# Side-chain replacements in a nanobody against a DUF1508 protein

The target is a DUF1508 domain-containing protein from Chryseobacterium.

Target sequence: MKKLKFFYEPSEQQYYVLFQSPSKDLLFKVDQVNPTMISRVYENAMFISSHERAKIIEEMEIFAKEQFDKLNDSF

Starting nanobody, numbered sequentially along the chain: QVQLQESGGGLVQAGGSLRLSCAASGRGITFLFLGWYRQAPGKERELVATIIGMVETDYADSVRGRFTIARDNAKNTVYLQMNSLNPEDTAVYYCNAPVLDPPSNSFSSYWGQGTQVTVSS

This is the structural model for those sequences.
């Protein structure tokens, strides 16, 4: 199973990046103007250190930018 | 005060099937994704299936091809169809999802008691 997902929700008109694991789920909004800016929507994580959390968020930021850049395949 | 409730567990012989249900109590419930998890005695909790929106699904390799997750928006319910069950599938099964709480206008969720699945050889 992939830990990182990127999806669009039409009812919210919003892109999301999702991190899923057996013990940690983090859901962030992706800013459509600056896709390197993500903001917390939901977090369910037990026993997560601030260091581990920061690393996960950094992975989510990188993934969101990569996925959003793929959407810009032509002008 | 929104809660997720698991049901449909039980005792089944190897090779059998069960369908688990995850129903949200309350009104106007919307969730962006939902995961089914399981925990066997002495093991860590494992994410086995996820559904994002209406159609995007992913599965743990140990259940791929045997388990199917599906959403019924009319009933506000997500199902886990489990086929070709074996004794290693014996666990307590939990659903979890971010659920919008209308009073606070924020997402939250709680782990329930789960539903026991026992597969006999």
């Amino acid at each position: 199973m992939k830990k990182l997902k990127f999806f669009y929700e039409p009812s919210e008109q919003q892109y999301y990046v999702l991190f899923q694991s057996p013990s940690k789920d983090l859901l962030f909004k992706v800013d459509q103007v600056n896709p390197t800016m993500i903001s917390r929507v939901y977090e369910n994580a037990m026993f997560i250190s601030s260091h581990e959390r920061a690393k996960i968020i950094e992975e989510m930021e990188i993934f969101a930018k990569e996925q959003f850049d793929k959407l810009n395949d032509s002008f | 005060q929104v809660q997720l409730q698991e049901s449909g567990g039980g005792l089944v012989q190897a090779g059998g099937s069960l369908r688990l249900s995850c129903a949200a109590s309350g009104r106007g419930i919307t969730f962006l994704f939902l995961g089914w998890y399981r925990q066997a005695p002495g093991k860590e909790r494992e994410l086995v299936a996820t559904i994002i929106g209406m159609v995007e699904t992913d599965y743990a390799d140990s259940v791929r091809g045997r388990f199917t997750i599906a959403r019924d928006n009319a009933k506000n319910t997500v199902y886990l169809q489990m086929n070709s069950l074996n004794p290693e599938d014996t666990a307590v099964y939990y659903c979890n999802a971010p659920v919008l709480d209308p009073p606070s206008n924020s997402f939250s969720s709680y782990w329930g008691q789960g539903t026991q699945v026992t597969v006999s050889s």

All structures and outcomes are computed rather than measured, with each effect drawn from a comparison of predicted interfaces.

## CDR1 and CDR2 against the target's strands

The first mutant, L32E+F33W, alters binder L32, which rests on target F7, E9, Y16 and L27, and binder F33, which covers target L18, D25, L27 and Y42. The pair is of interest because it severely impairs predicted binding. No reliable pose emerges, and the starting design remains the baseline. A carboxylate beside target E9 and an oversized indole are both plausible causes.

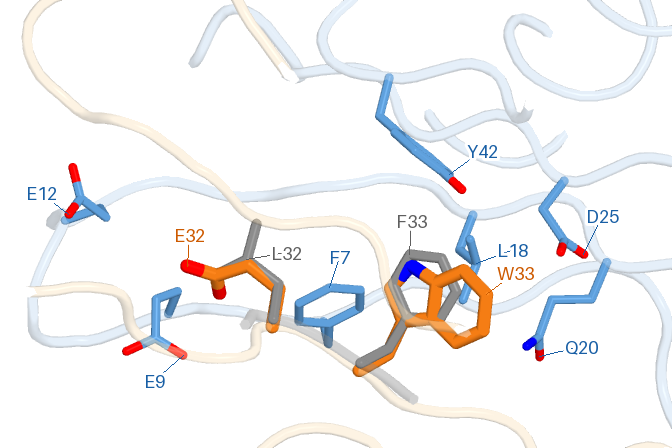
L32E+F33W near target F7, E9, L18, D25 and Y42, with old side chains in gray, new ones in orange and target residues in blue. Here and below, any dashes link polar atoms that lie close in one sampled model; a bond that most other predictions lack is treated as absent in the text.

In I52T+F107I, the original isoleucine lies against target K5, F7 and L18, and the phenylalanine against target V41 and Y42. The predicted binding outlook is neutral, and the baseline stands. Binder T52 retains only target F7, which binder L32 no longer reaches, while I107 keeps the phenylalanine's partners. Smaller side chains appear tolerable here, at least in combination.

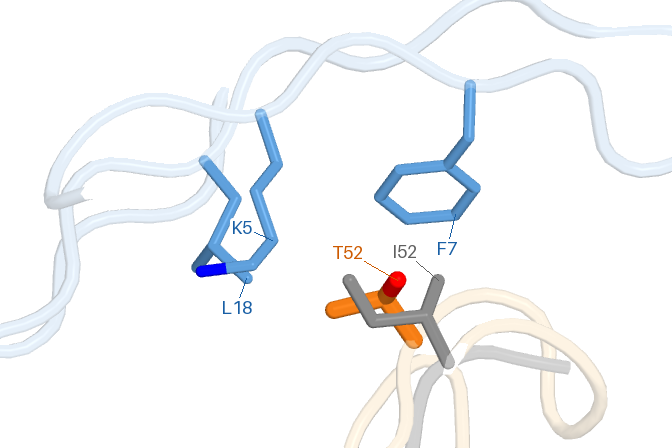
I52T beside target K5, F7 and L18.

I52F+Y59W enlarges the same isoleucine along with binder Y59, which grazes target M1. With these replacements, the binder is expected to hold the target far less firmly, and it cannot be placed with confidence. Since threonine is tolerated at position 52, the space over target F7 and L18 may accept a smaller group but not a ring, although Y59W could also be responsible.

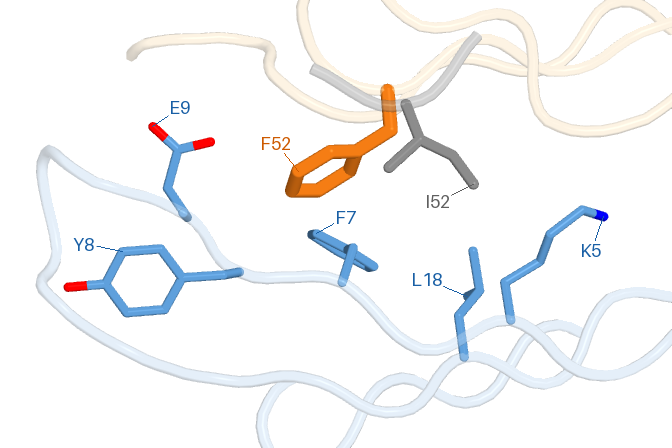
I52F overlaid on the baseline pose, with target K5, F7, E9 and L18.

Consider next F33I+E56R, which replaces the ring over target L18, L27 and Y42 and a glutamate at the fringe of target K5 and F7. It hurts modelled binding greatly and leaves the pose undefined. Isoleucine may fill the ring's site poorly, or arginine may be repelled by target K5.

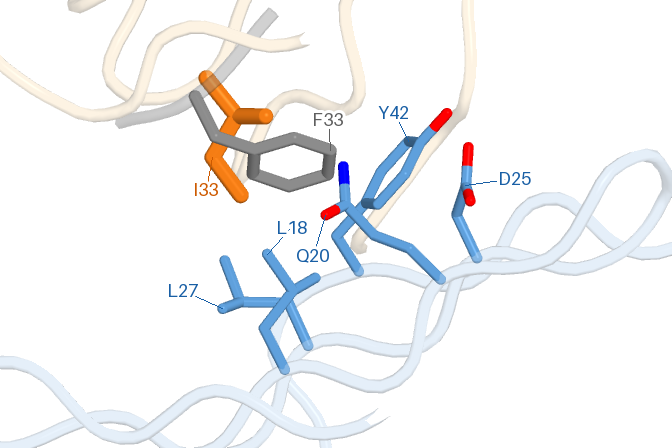
F33I overlaid on the baseline pose, with target L18, D25, L27 and Y42.

## From target V41 and Y42 to the N-terminus

T30I+F107Y changes a CDR1 threonine with no persistent partner and the CDR3 ring on target V41 and Y42. The mutant merits attention because it improves predicted binding, and it becomes the baseline. Binder Y107 rests on target V41, and I30 has no lasting contact, but neighboring F31 now meets target E12 and L27. The gain may reflect a repositioned CDR1, though it cannot be assigned to either replacement.

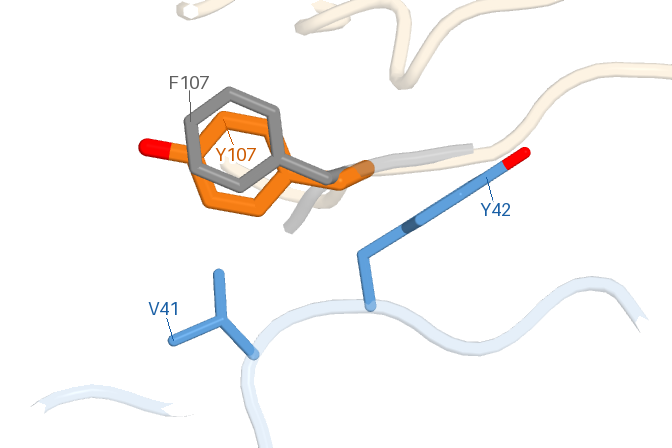
F107Y beside target V41 and Y42.

L32F+Y59R replaces the leucine seated among target F7, E9, Y16 and L27 and the tyrosine near target M1. The computed outlook for binding is strongly negative, with no dependable pose. Both mutants that alter binder L32 fare badly, suggesting a site suited to leucine's size and nonpolar character, but each carries a second replacement.

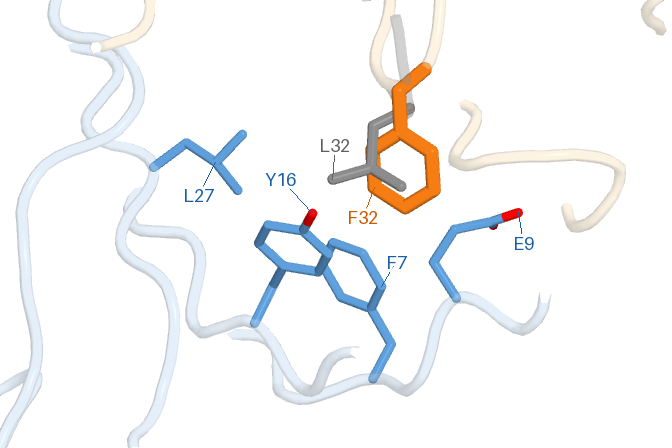
L32F overlaid on the baseline pose, with target F7, E9, Y16 and L27.

In D58M+P98D, the original aspartate contacts target M1, hydrogen-bonds to the K2 backbone and forms a salt bridge with K5, while the proline lies on target Y42. With this pair, the predicted hold on the target is much weaker, and the pose is uncertain. Methionine cannot reproduce the carboxylate's polar bonds, and a charge at position 98 probably suits the tyrosine ring poorly.

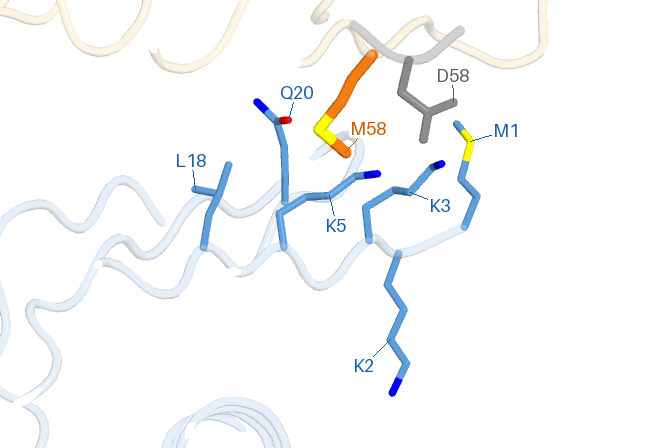
D58M near target M1, K2, K3 and K5.

D58I+A97M again removes that aspartate, this time with an alanine that skims target Y42. It greatly harms predicted binding, and no credible pose results. Loss of the pairing with target K5 would explain both mutants at position 58, although a long side chain at 97 could also crowd the base of CDR3.

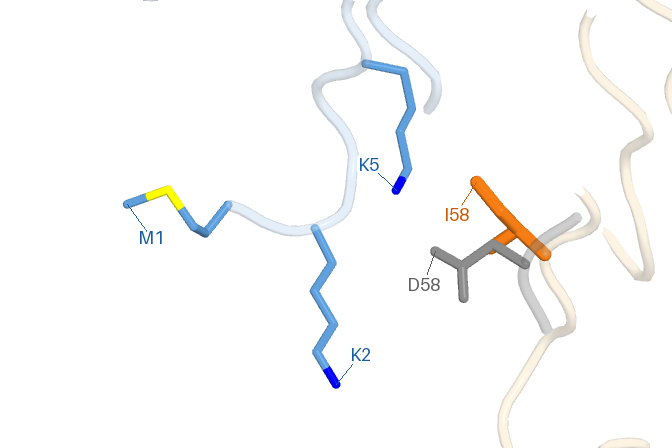
D58I near target M1, K2 and K5.

## The loops around target P10 and E12

V55G+L100R replaces a CDR2 valine and a CDR3 leucine, neither in regular contact with the target. The pair is notable because it improves modelled binding, and both replacements join the baseline. Binder R100 forms a salt bridge with target E12, while G55 remains unengaged. Binder F31 trades target L27 for E9, and binder M54 reaches target P10. The new charge pair is a natural explanation, but glycine may also help by relaxing the CDR2 turn.

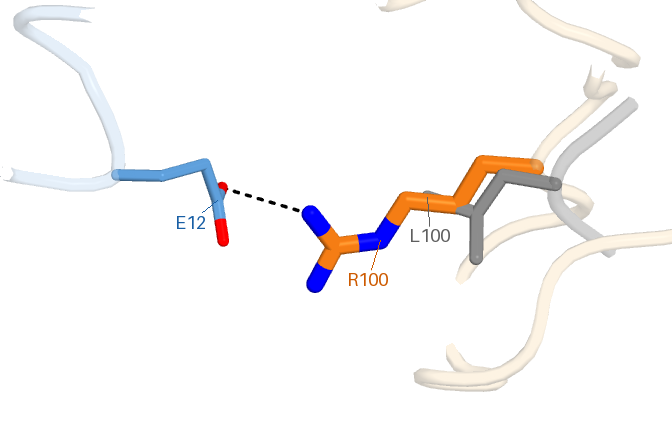
L100R with target E12.

F33W+Y59W places tryptophans where the binder's phenylalanine contacts target L18, Q20, D25, L27 and Y42 and where its tyrosine brushes target M1. The predicted binding outlook is strongly unfavorable. Binder W33 keeps the old partners except Y42, and W59 stays marginal. Binder F31 leaves target E9 and E12, and binder Y37 leaves target P22. The larger ring at 33 may displace its neighbors, though neither tryptophan is tested alone.

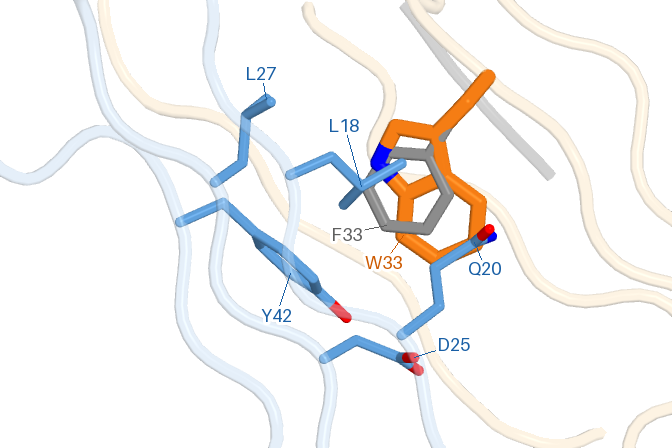
F33W among target L18, Q20, D25, L27 and Y42.

The single replacement F31L removes a ring that lies against target E9 and E12. With leucine, the binder is predicted to hold the target more firmly, and this mutant becomes the baseline. Binder L31 retains only target E12, which gains a hydrogen bond from binder Y107. The smaller side chain plausibly gives CDR3 better access to that glutamate.

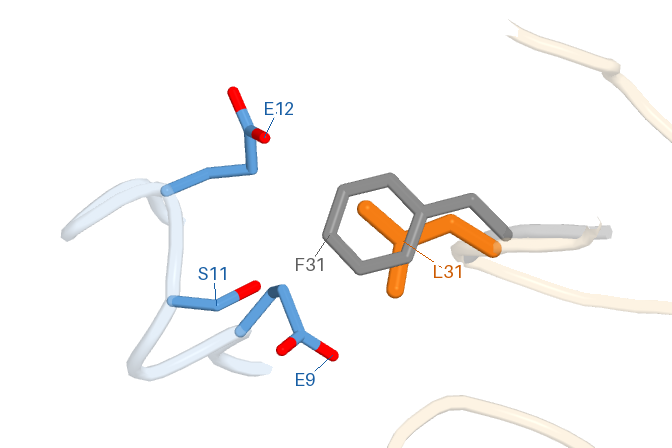
F31L beside target E9, S11 and E12.

M54D concerns a CDR2 methionine that now only brushes target P10. The replacement hurts computed binding severely. Binder D54 lies loosely near target F7 and Y8, binder L31 loses target E12, and binder N96 loses a hydrogen bond to target D25, although binder T50 gains target M1. Repulsion from nearby target E9 may shift the binder, which would explain how so peripheral a residue can matter.

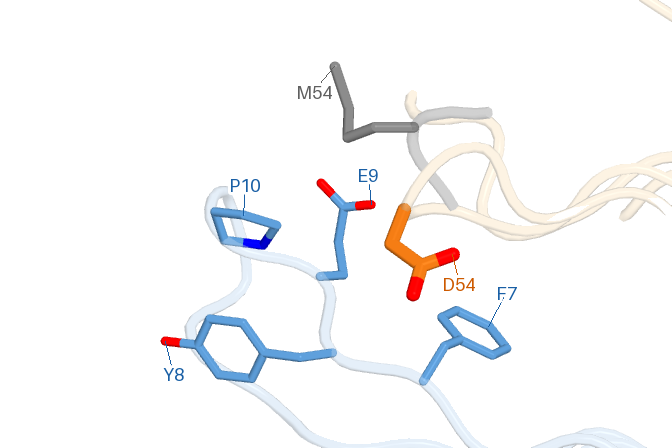
M54D near target F7, Y8, E9 and P10.

## The target's L27 and Y42 patch and the flanking loops

P98L replaces the CDR3 proline that rests on target Y42. It is informative because it impairs predicted binding despite adding contacts. Binder L98 reaches target L27 as well as Y42, binder I30 meets target E9 and E12, and binder R100 settles against E12. However, binder L31, L32 and F33 lose target E12, L27 and D25, respectively. Leucine may intrude on CDR1, or the loop may need proline's rigidity, which would also fit the mutant containing P98D.

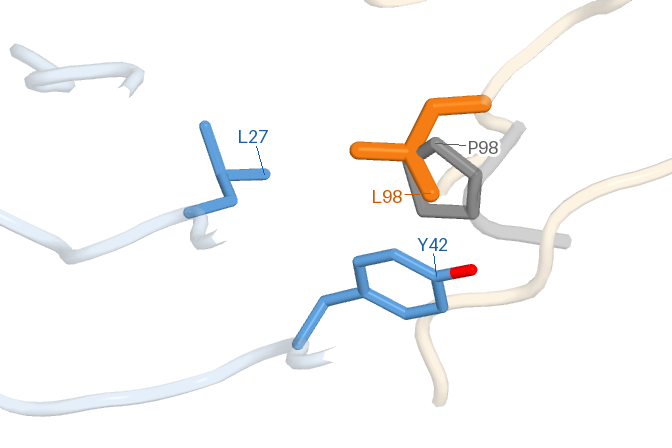
P98L beside target L27 and Y42.

In F33V+G53S, the original ring spans target L18, D25, L27 and Y42, and the glycine just approaches target F7 and E9. The modelled binding outlook is negative. Binder V33 retains only target L18. New hydrogen bonds link binder S53 to target E9 and the binder L47 backbone to target P22, but binder L31, Y37 and I52 lose target E12, P22 and K5, respectively. Taken with the isoleucine and tryptophan mutants, this suggests that phenylalanine best fits position 33, though none isolates it.

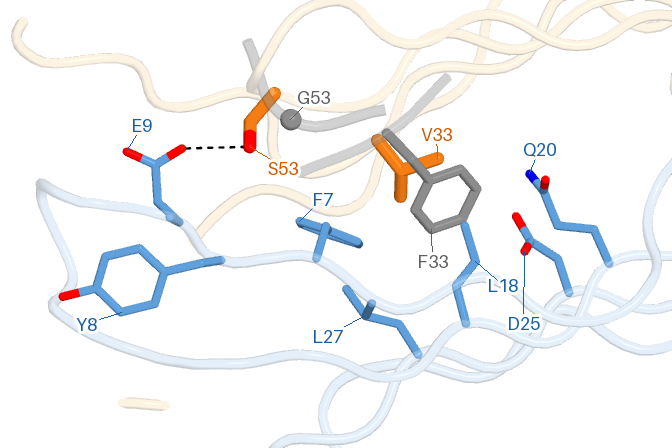
F33V+G53S with target F7, E9, L18, D25 and L27.

L34A shortens a CDR1 residue that has no stable target partner. With alanine, the binder is expected to hold the target about as firmly, and the baseline is retained. Binder A34 likewise stays out of the interface, which may explain the tolerance, even though binder L32 loses target F7 and binder I52 loses target L18.

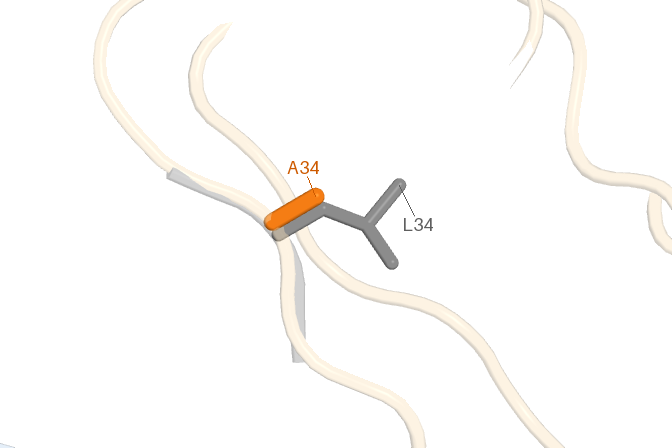
L34A, with no target residue close enough to be drawn.

Consider G28P+M54D, which alters a CDR1 glycine lacking a regular partner and the methionine bordering target P10. It hurts predicted binding greatly. Neither new residue engages the target consistently, and binder L31, L32 and Y37 lose target E12, F7 and P22, respectively. M54D causes a large loss by itself, so the proline's effect is unresolved.

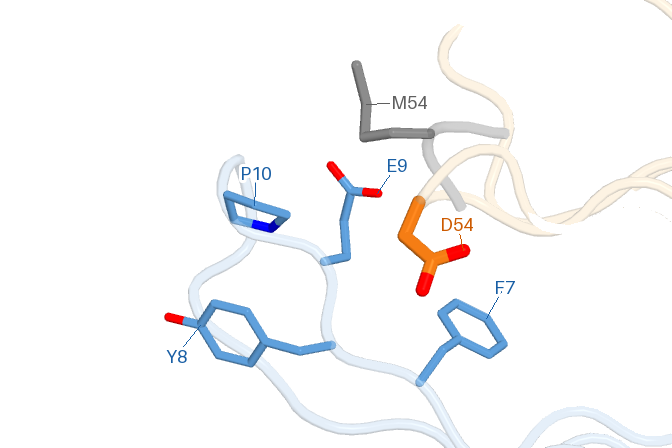
M54D in the double mutant, with target F7, Y8, E9 and P10.

## The interface as a whole

The best design carries T30I+F31L+V55G+L100R+F107Y. Its predicted binding is far better than that of the starting nanobody, and its interface is modelled with moderate confidence.

Final sequence: QVQLQESGGGLVQAGGSLRLSCAASGRGIILLFLGWYRQAPGKERELVATIIGMGETDYADSVRGRFTIARDNAKNTVYLQMNSLNPEDTAVYYCNAPVRDPPSNSYSSYWGQGTQVTVSS

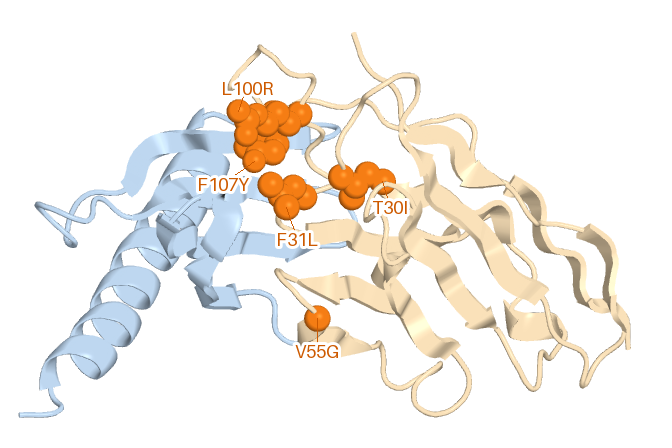
The final complex, with the target in pale blue, the binder in pale orange and side chains that differ from the start as orange spheres.

The predictions favor a closely fitted nonpolar center on the target's strands: binder L32 on target F7, Y16 and L27, binder F33 on target L18, L27 and Y42, a modest side chain at 52, and proline at 98. Polar anchors surround it. Binder D58 pairs with target K5, while binder Y37, T50, N96, S109 and W111, none of them varied, supply hydrogen bonds among target Q20, D25, Y42 and N44.

The predicted gains accompany new contacts at target E12, where the favored binder presents leucine at 31, arginine at 100 and tyrosine at 107. Only the leucine is tested alone, as the others arrive with G55 and I30, respectively.

The clearest replacements to avoid are aspartate at 54 and leucine at 98. On the weaker evidence of paired replacements, the predictions also disfavor an acidic or aromatic residue at 32, a larger ring or a branched aliphatic residue at 33, a ring at 52, a nonpolar residue at 58, and tryptophan or arginine at 59.